A protein surface that mixes exposed loops with beta strands, and greasy side chains with charged ones, sets a binder an awkward problem: it must cover the nonpolar patches without stranding polar groups away from water. The site here, on a eukaryotic elongation factor Tu-type domain-containing protein, was of that kind, and the binder was a 114-residue nanobody. All structures were models, and every verdict on binding came from computation rather than experiment.

The target, possibly one domain of the protein: MAVFPCKLRILPEMIFNKRAPIVVGVRVEAGIVRVGTPICVPSRECVHLGRIFSIESNHKPVEEARTGMEVCIRIDPTDGETPKLYGRHFDLNDLLVSKISRESIDVMKEYFRSDLKKEDWKLMIELKESLDIS

The starting nanobody: QVQLVESGGGLVQAEGSLRLSCLVSGDIGRYYVLGWYRQAPGKQREFVARINSDDSTDYADSVRGRFTISKDNSKKTLYLQMGSLQPEDTAVYYCRLITGRSYWGQGTQVTVSS

Structure prediction before any mutation:
């Protein structure tokens, strides 16, 4: 499945739900975040938080958010995984990133190459290294 | 559109109790943070307590165990129950709502005499 690369910074006073689902305000520091994006935390041994169920900008649902935007995201846990908890498994000092895979990178190269700018591909390479993907 | 109105402040003796209320009007959405902050004379505004949309709470260390934050969704009201009050709790107390943006009330004065 296509996974757009993103790097998100949690906004300290915007922790709306701490667990199941995790709902936080974030600033998109790099890349593009979309509904359905799997999210992990590289600095916490790449712990998987789940998939973005929804993104809201100014109380209205949006399908994606780009670098520089501040949005509210809802992350639902993945079936079969223990839900993660803000404060226990990650906190405001951790960046959240797209949990990309070899498969998702190949899909992006094949079907979405023109949808990403040079800086987005640079982020993809950075995430590939951070997540130890061959 | 969103308005926050604090009430319940006043003068109380040390070791006394007081309950602050904050009436929230307007549409605040499903995901939000409601909180209390305070500002003593000559000091910066500081966090006191918050309650999140999932009913989880956080307290400043200085008030933990003495203050209790709660909300009544049917009345659209945020509360701060303050117990074991000390003169250092003297401040203007502000209600705050965070929902995409931040809203503040005008504040209510709490004065704790020795």
């Amino acid at each position: 499945m296509a996974v757009f690369p993103c790097k998100l910074r949690i906004l300290p006073e915007m922790i709306f739900n701490k667990r199941a689902p995790i709902v936080v305000g974030v600033r998109v520091e790099a890349g593009i975040v979309r509904v359905g994006t799997p999210i992990c935390v590289p600095s916490r041994e790449c712990v998987h938080l789940g998939r973005i169920f929804s993104i809201e900008s100014n109380h209205k649902p949006v399908e994606e958010a780009r670098t520089g935007m501040e949005v509210c995201i809802r992350i639902d846990p993945t079936d079969g995984e223990t839900p993660k908890l803000y404060g226990r498994h990650f906190d405001l000092n951790d960046l959240l990133v797209s949990k990309i895979s070899r498969e998702s990178i190949d899909v992006m190269k094949e079907y979405f190459r023109s949808d990403l700018k040079k800086e987005d591909w640079k982020l993809m390479i950075e995430l590939k290294e951070s997540l130890d993907i061959s | 559109q969103v308005q926050l109105v604090e009430s319940g402040g006043g003068l109380v003796q040390a070791e006394g109790s007081l309950r602050l209320s904050c009436l929230v009007s307007g549409d605040i959405g499903r995901y939000y943070v409601l909180g209390w902050y305070r500002q003593a004379p000559g000091k910066q505004r500081e966090f006191v307590a918050r309650i999140n949309s999932d009913d989880s709470t956080d307290y400043a260390d200085s008030v933990r165990g003495r203050f209790t934050i709660s909300k009544d969704n049917s009345k659209k009201t945020l509360y701060l129950q303050m117990g074991s009050l000390q003169p250092e709790d003297t401040a203007v107390y502000y209600c705050r709502l965070i929902t995409g943006r931040s809203y503040w009330g005008q504040g209510t004065q709490v004065t704790v005499s020795s």

Residues are numbered sequentially along each chain, not by an antibody scheme. At the start, the nanobody's CDR1 loop laid Y31 and V33 against target F16, CDR2 ran along target F16 to K18, and CDR3 reached target E13 and H59. Every swap was made on the binder and compared with the best design so far, called the reference.

## Round 1: N52S

N52, in CDR2, only grazed target I15, F16 and K18. With N52S in place, the binder appeared to match the reference in predicted binding, and the swap was not kept.

The serine hydrogen-bonded to the backbone of target I15, and binder I98 settled against target F16. However, binder Y37 lost its hydrogen bond to target E13, binder S53 its main-chain pairing with target F16, and binder D58 its salt bridge to target K18. Gains and losses probably cancelled.

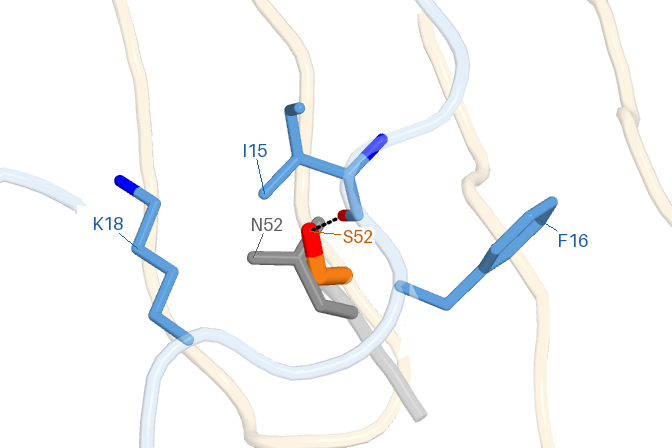
N52S beside target I15, F16 and K18, with the old side chain gray, the new one orange and target residues blue. The close-ups each come from a single predicted structure, whose polar contacts are dashed; a bond that most other predictions lack is treated as absent in the text.

## Round 2: S53A+D54Y+D58F

In CDR2, S53 hydrogen-bonded to the backbone of target F16, D54 lay against target N17 and bonded to the backbone of K18, and D58 formed a salt bridge with that lysine. The modelled interface after S53A+D54Y+D58F was plausibly far less stable, so the reference stood.

The variant could not be placed reliably on the target. Removing so much polar chemistry at once may have unanchored CDR2, but no single swap could be blamed.

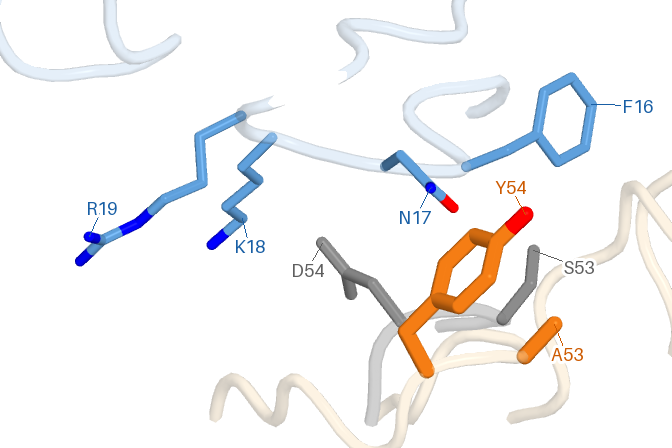
D54Y and S53A, laid onto the earlier pose, near target F16, N17, K18 and R19.

## Round 3: S56R

S56, also in CDR2, just brushed target K18. S56R sent predicted binding sharply down against the reference and was dropped.

Again no trustworthy pose emerged. Target K18 and R19 make this loop locally positive, so an arriving arginine was probably repelled, and its bulk may have added to the trouble.

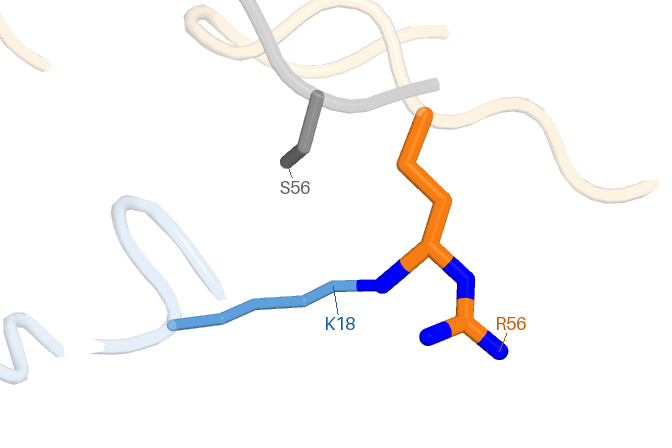
S56R next to target K18.

## Round 4: S53L+S56D

S53 held the backbone of target F16, while S56 had only its light contact with target K18. With S53L+S56D, the binder was predicted to perform about as well as the reference, which stayed unchanged.

L53 kept the main-chain pairing but had no hydroxyl for a further bond. D56 formed a salt bridge with target K18 as binder D58 lost its own, so the lysine essentially changed partners. Binder R30 left the like-charged target R74 for target E56, which binder Y31 also touched. These exchanges seemed to balance.

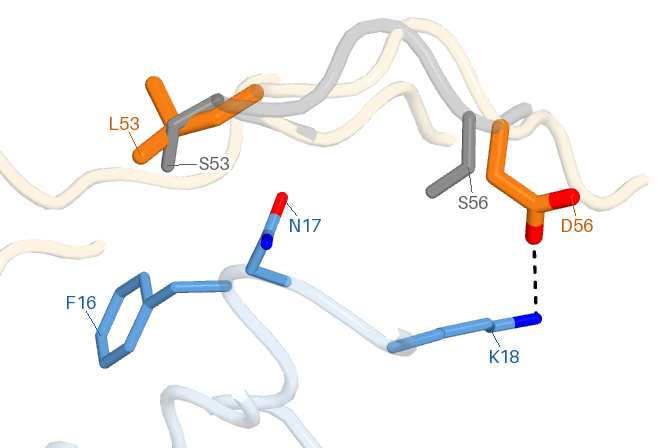
S53L and S56D with target F16, N17 and K18.

## Round 5: D54F+S56D

D54 rested on target N17 and bonded to the backbone of K18, which binder S56 skimmed. After D54F+S56D, the predicted interface was plausibly more stable, and this design became the reference.

The pose shifted. F54 spread over target N17, P21 and V23, D56 paired with target R19, and binder R30 and Y31 engaged target E56. In exchange, the bond from binder Y37 to target E13 and the main-chain pairing of S53 disappeared, and binder R50 came near the like-charged target K18. The new nonpolar cover and salt bridges presumably outweighed these costs, though this round could not apportion the credit.

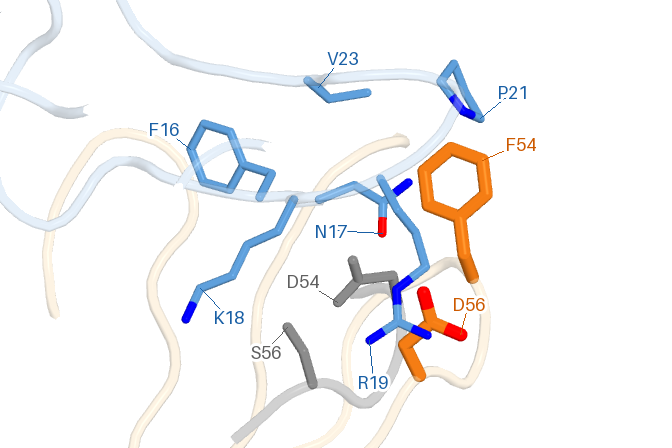
D54F and S56D among target F16, N17, K18, R19, P21 and V23.

## Round 6: D27L+Y31W+Y32I

In CDR1, Y31 sat against target F16, V23, E56 and C72, whereas D27 and Y32 made only glancing contact with target H59 and F16, respectively. D27L+Y31W+Y32I put predicted binding far below the reference and was discarded.

There was no dependable pose to inspect. Tryptophan may have fitted the tyrosine's site poorly, or the other swaps may have reshaped CDR1.

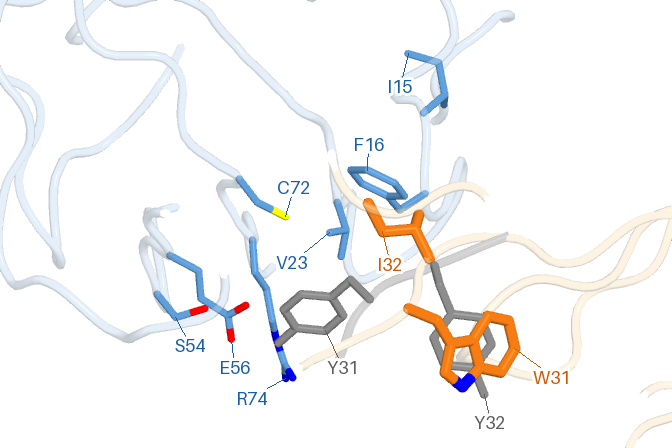
Y31W and Y32I, laid onto the earlier pose, near target F16, V23, E56, C72 and R74.

## Round 7: F54D

F54 covered target N17, P21 and V23, and this swap restored the original aspartate while keeping binder D56. With F54D in place, the modelled binder appeared to underperform the reference, so phenylalanine stayed.

The pose moved again. D54 touched target N17 and regained its bond to the backbone of K18, and binder N52 engaged target I15 and F16. But the packing on target P21 and V23 was gone, as were the CDR1 contacts with target E56. This isolated swap suggested that F54 had contributed to the gain in round 5, perhaps through its longer reach and the pose it supported.

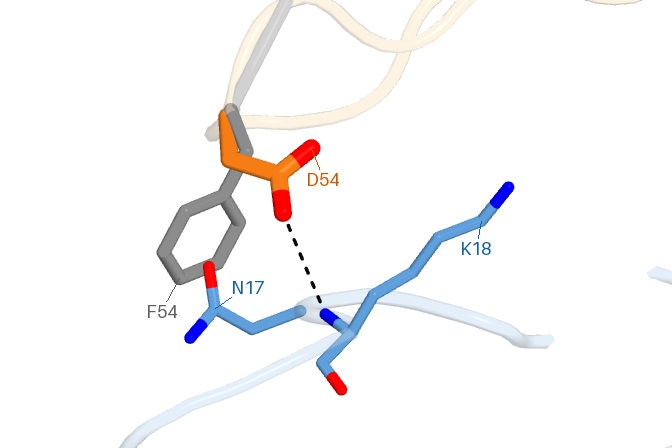
F54D with target N17 and K18, the old binder laid onto the new pose.

## Round 8: R30N+D56Q+R96H

Each of these binder residues made a salt bridge: R30 with target E56, D56 with target R19, and R96, in CDR3, with target E13. The computed interface after R30N+D56Q+R96H was plausibly much less stable, and the reference was retained.

N30 still hydrogen-bonded to target E56 and Q56 leaned on target R19, but H96 found no lasting partner. Neutral contacts apparently could not replace the charge pairs, although which loss mattered most remained unknown.

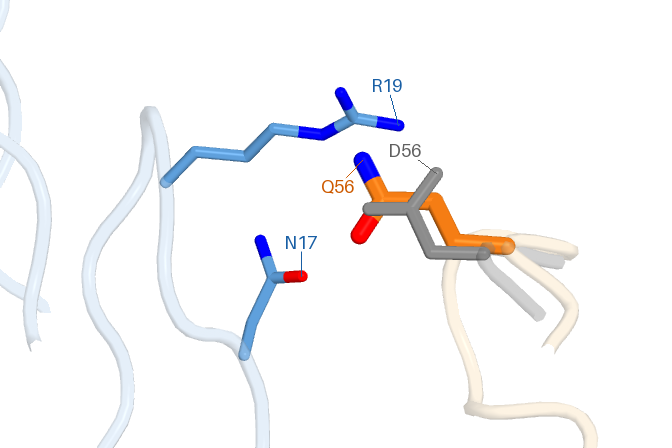
D56Q beside target N17 and R19.

## Round 9: G29L+Y31T+G100A

G29 lay at the fringe of target H59, Y31 pressed on target F16, V23, E56 and C72, and G100, in CDR3, grazed target M14 and F16. For G29L+Y31T+G100A, predicted binding fell steeply against the reference, and none of the swaps was kept.

Modelling gave no convincing placement. Threonine could hardly have covered the same surface as the tyrosine ring, but replacing the glycines might also have strained the loops.

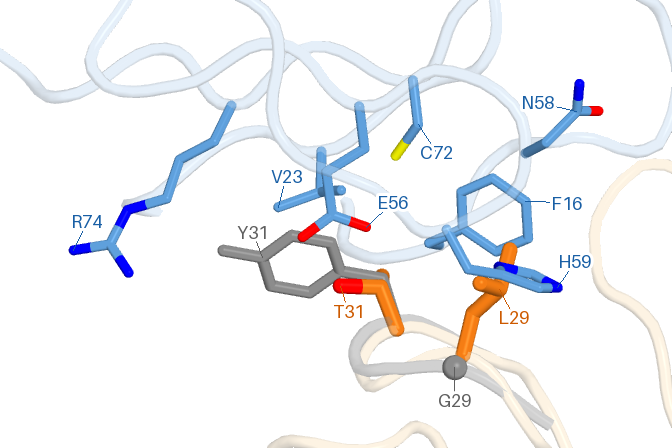
Y31T and G29L, laid onto the earlier pose, near target F16, V23, E56, H59 and C72.

## Round 10: R30Y+Y31H

R30 formed its salt bridge with target E56, and Y31 lay on target F16, V23, E56 and C72. With R30Y+Y31H, the binder was predicted to fall well short of the reference, which remained in place.

Y30 touched target E56 without pairing charges, and H31 kept target F16, V23 and C72 but no longer reached E56. The lost salt bridge, the smaller and more polar ring, or both could have been responsible.

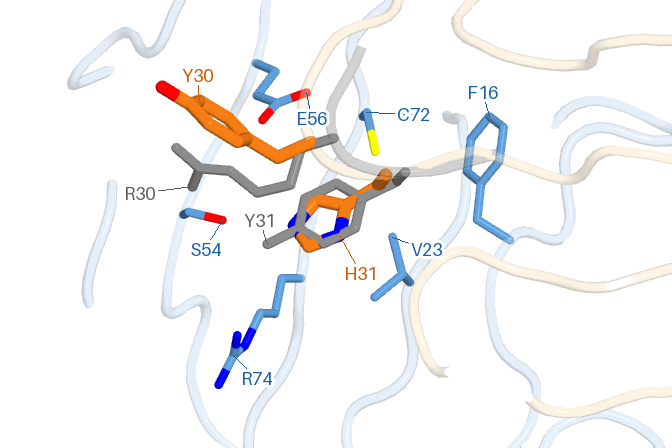
Y31H and R30Y near target F16, V23, E56, C72 and R74.

## Round 11: S53T+F54D+G100M

S53 now had no consistent target contact, F54 covered target N17, P21 and V23, and G100 scarcely met target M14 and F16. After S53T+F54D+G100M, the modelled interface was plausibly more stable, making this the new reference.

In a shifted pose, M100 stretched across target M14, F16, G25, E70, V71 and C72. T53 restored the hydrogen bonding to the backbone of target F16, and D54 bonded to target N17 and K18. Binder D56 now paired with target K18, while binder R30 left target E56 and returned near R74. Since F54D alone had been unfavorable, the gain likely came from the methionine filling unused surface, the threonine securing the loop, or both.

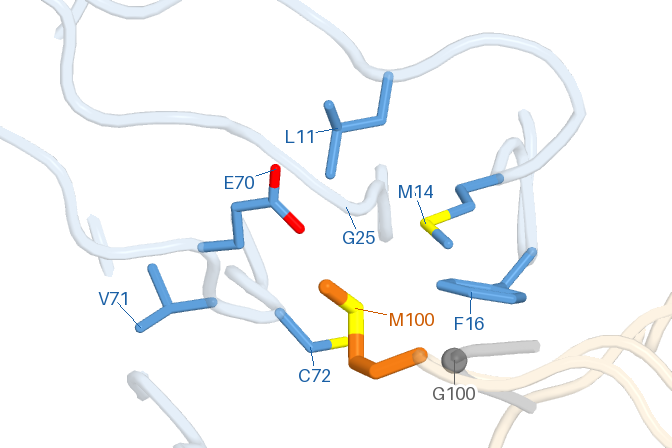
G100M among target L11, M14, F16, G25, E70, V71 and C72.

## Round 12: N52S+D56S+M100F

N52 rested on target F16, D56 made a salt bridge with target K18, and M100 filled the patch between target M14 and C72. N52S+D56S+M100F drove predicted binding far below the reference and was set aside.

S52 added a bond to the backbone of target I15, S56 touched target K18 without a charge pair, and F100 reached only target N58 and V71. N52S had been neutral in an earlier background, so suspicion fell on the missing charge and on a rigid ring that seemed unable to follow methionine's path.

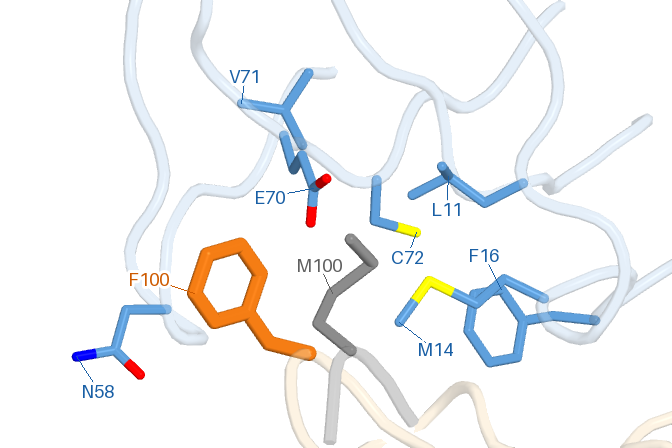
M100F near target M14, F16, N58, E70, V71 and C72.

## Round 13: D54E

D54 lay against target N17 and hydrogen-bonded to both N17 and the backbone of K18. With D54E in place, the binder appeared to underperform the reference in the predictions, and aspartate stayed.

E54 still touched target N17 but lost the hydrogen bonds. Binder T53 also lost its main-chain pairing with target F16, and binder D56 its salt bridge. The extra methylene probably pushed the carboxylate out of position and disturbed its neighbors.

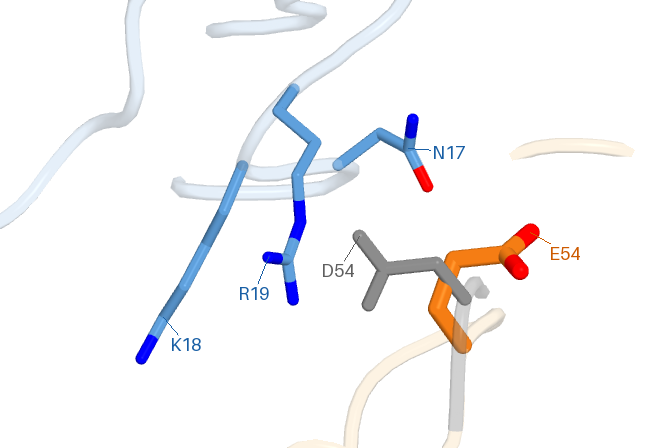
D54E beside target N17, K18 and R19.

## Round 14: D54Q

The same D54, with its bonds to target N17 and K18, was replaced by glutamine. The predicted interface after D54Q was plausibly more stable, and the variant became the reference.

Q54 lay along target N17 and R19 and hydrogen-bonded to the backbone of K18 and R19. Binder N52 gained bonds to the backbone of target I15 and F16, and binder D56 switched from target K18 to R19, while T53 kept only its main-chain pairing. Glutamine is about as long as glutamate, so length alone could not explain the gain. Its neutral amide, which both donates and accepts hydrogen bonds, probably suited the exposed backbone better.

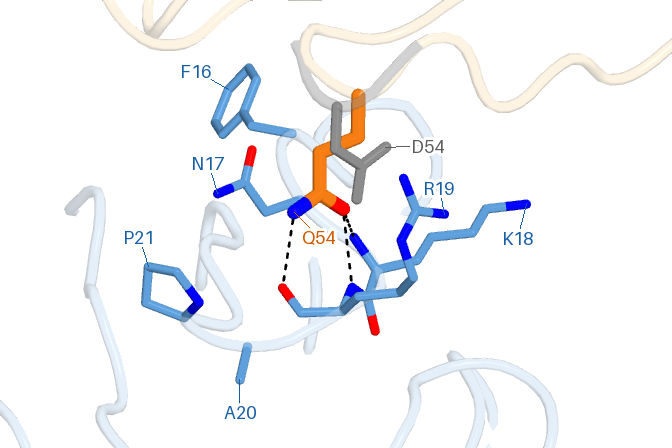
D54Q along target F16, N17, K18, R19, A20 and P21.

## Round 15: Y31N+D56S+M100I

Y31 sat on target F16, N17 and V23, D56 paired with target R19, and M100 covered target M14, G25, E70, V71 and C72. Y31N+D56S+M100I left predicted binding far below the reference and was not adopted.

N31 still reached target F16 and V23, but with much less surface. S56 hydrogen-bonded to target K18 in place of the salt bridge, and the shorter, branched I100 lost target M14 and G25. The main-chain bonds of binder T53 and Q54 to target F16 and R19 also went. Several losses probably added up.

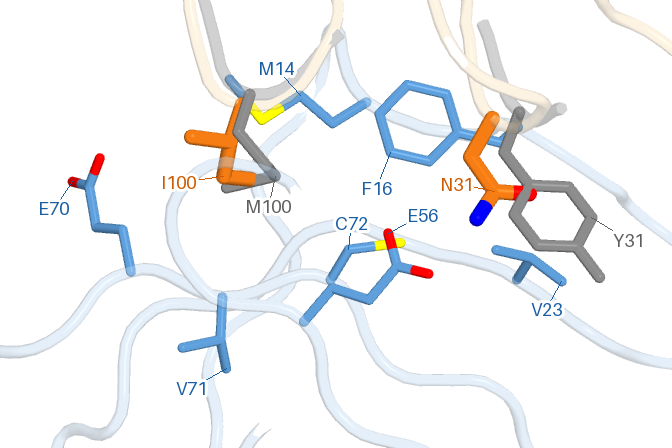
M100I and Y31N near target M14, F16, V23, E70, V71 and C72.

## The resulting design

The best design overall came from round 14 and carried S53T+D54Q+S56D+G100M. It was predicted to bind far better than the starting nanobody, with a confidently modelled interface.

Its sequence: QVQLVESGGGLVQAEGSLRLSCLVSGDIGRYYVLGWYRQAPGKQREFVARINTQDDTDYADSVRGRFTISKDNSKKTLYLQMGSLQPEDTAVYYCRLITMRSYWGQGTQVTVSS

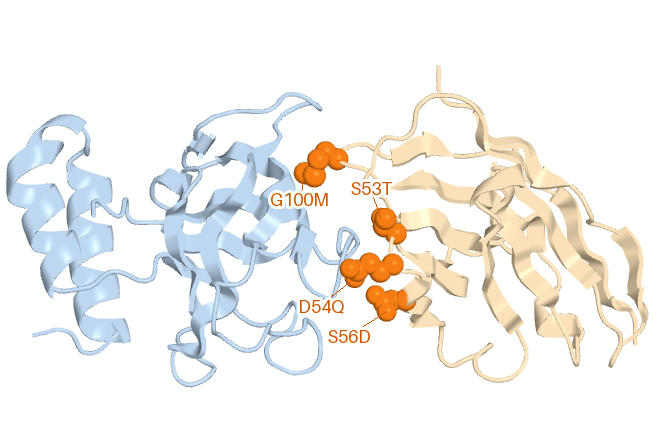
The final complex, with the target pale blue, the binder pale orange and the side chains that differ from the start as orange spheres.

## What the predictions favor

The predictions favor a binder that reads the backbone of the target loop from I15 to R19 with polar CDR2 residues: N52, T53 and Q54. Binder position 54 did better with glutamine or, in another pose, phenylalanine than with aspartate, and worse with glutamate. Binder D56 supplied a negative charge for target K18 or R19, while binder R96 and Y37 held target E13.

The nonpolar surface appears to want tyrosine at binder position 31, over target F16 and V23 with V33 alongside, and a long, flexible methionine at binder position 100, reaching from target M14 to C72. Every design that replaced Y31 or M100 fared much worse, although each carried other swaps too. The clearest things to avoid are arginine at binder position 56 and glutamate at 54, and the predictions also discourage giving up several salt bridges or polar anchors at once.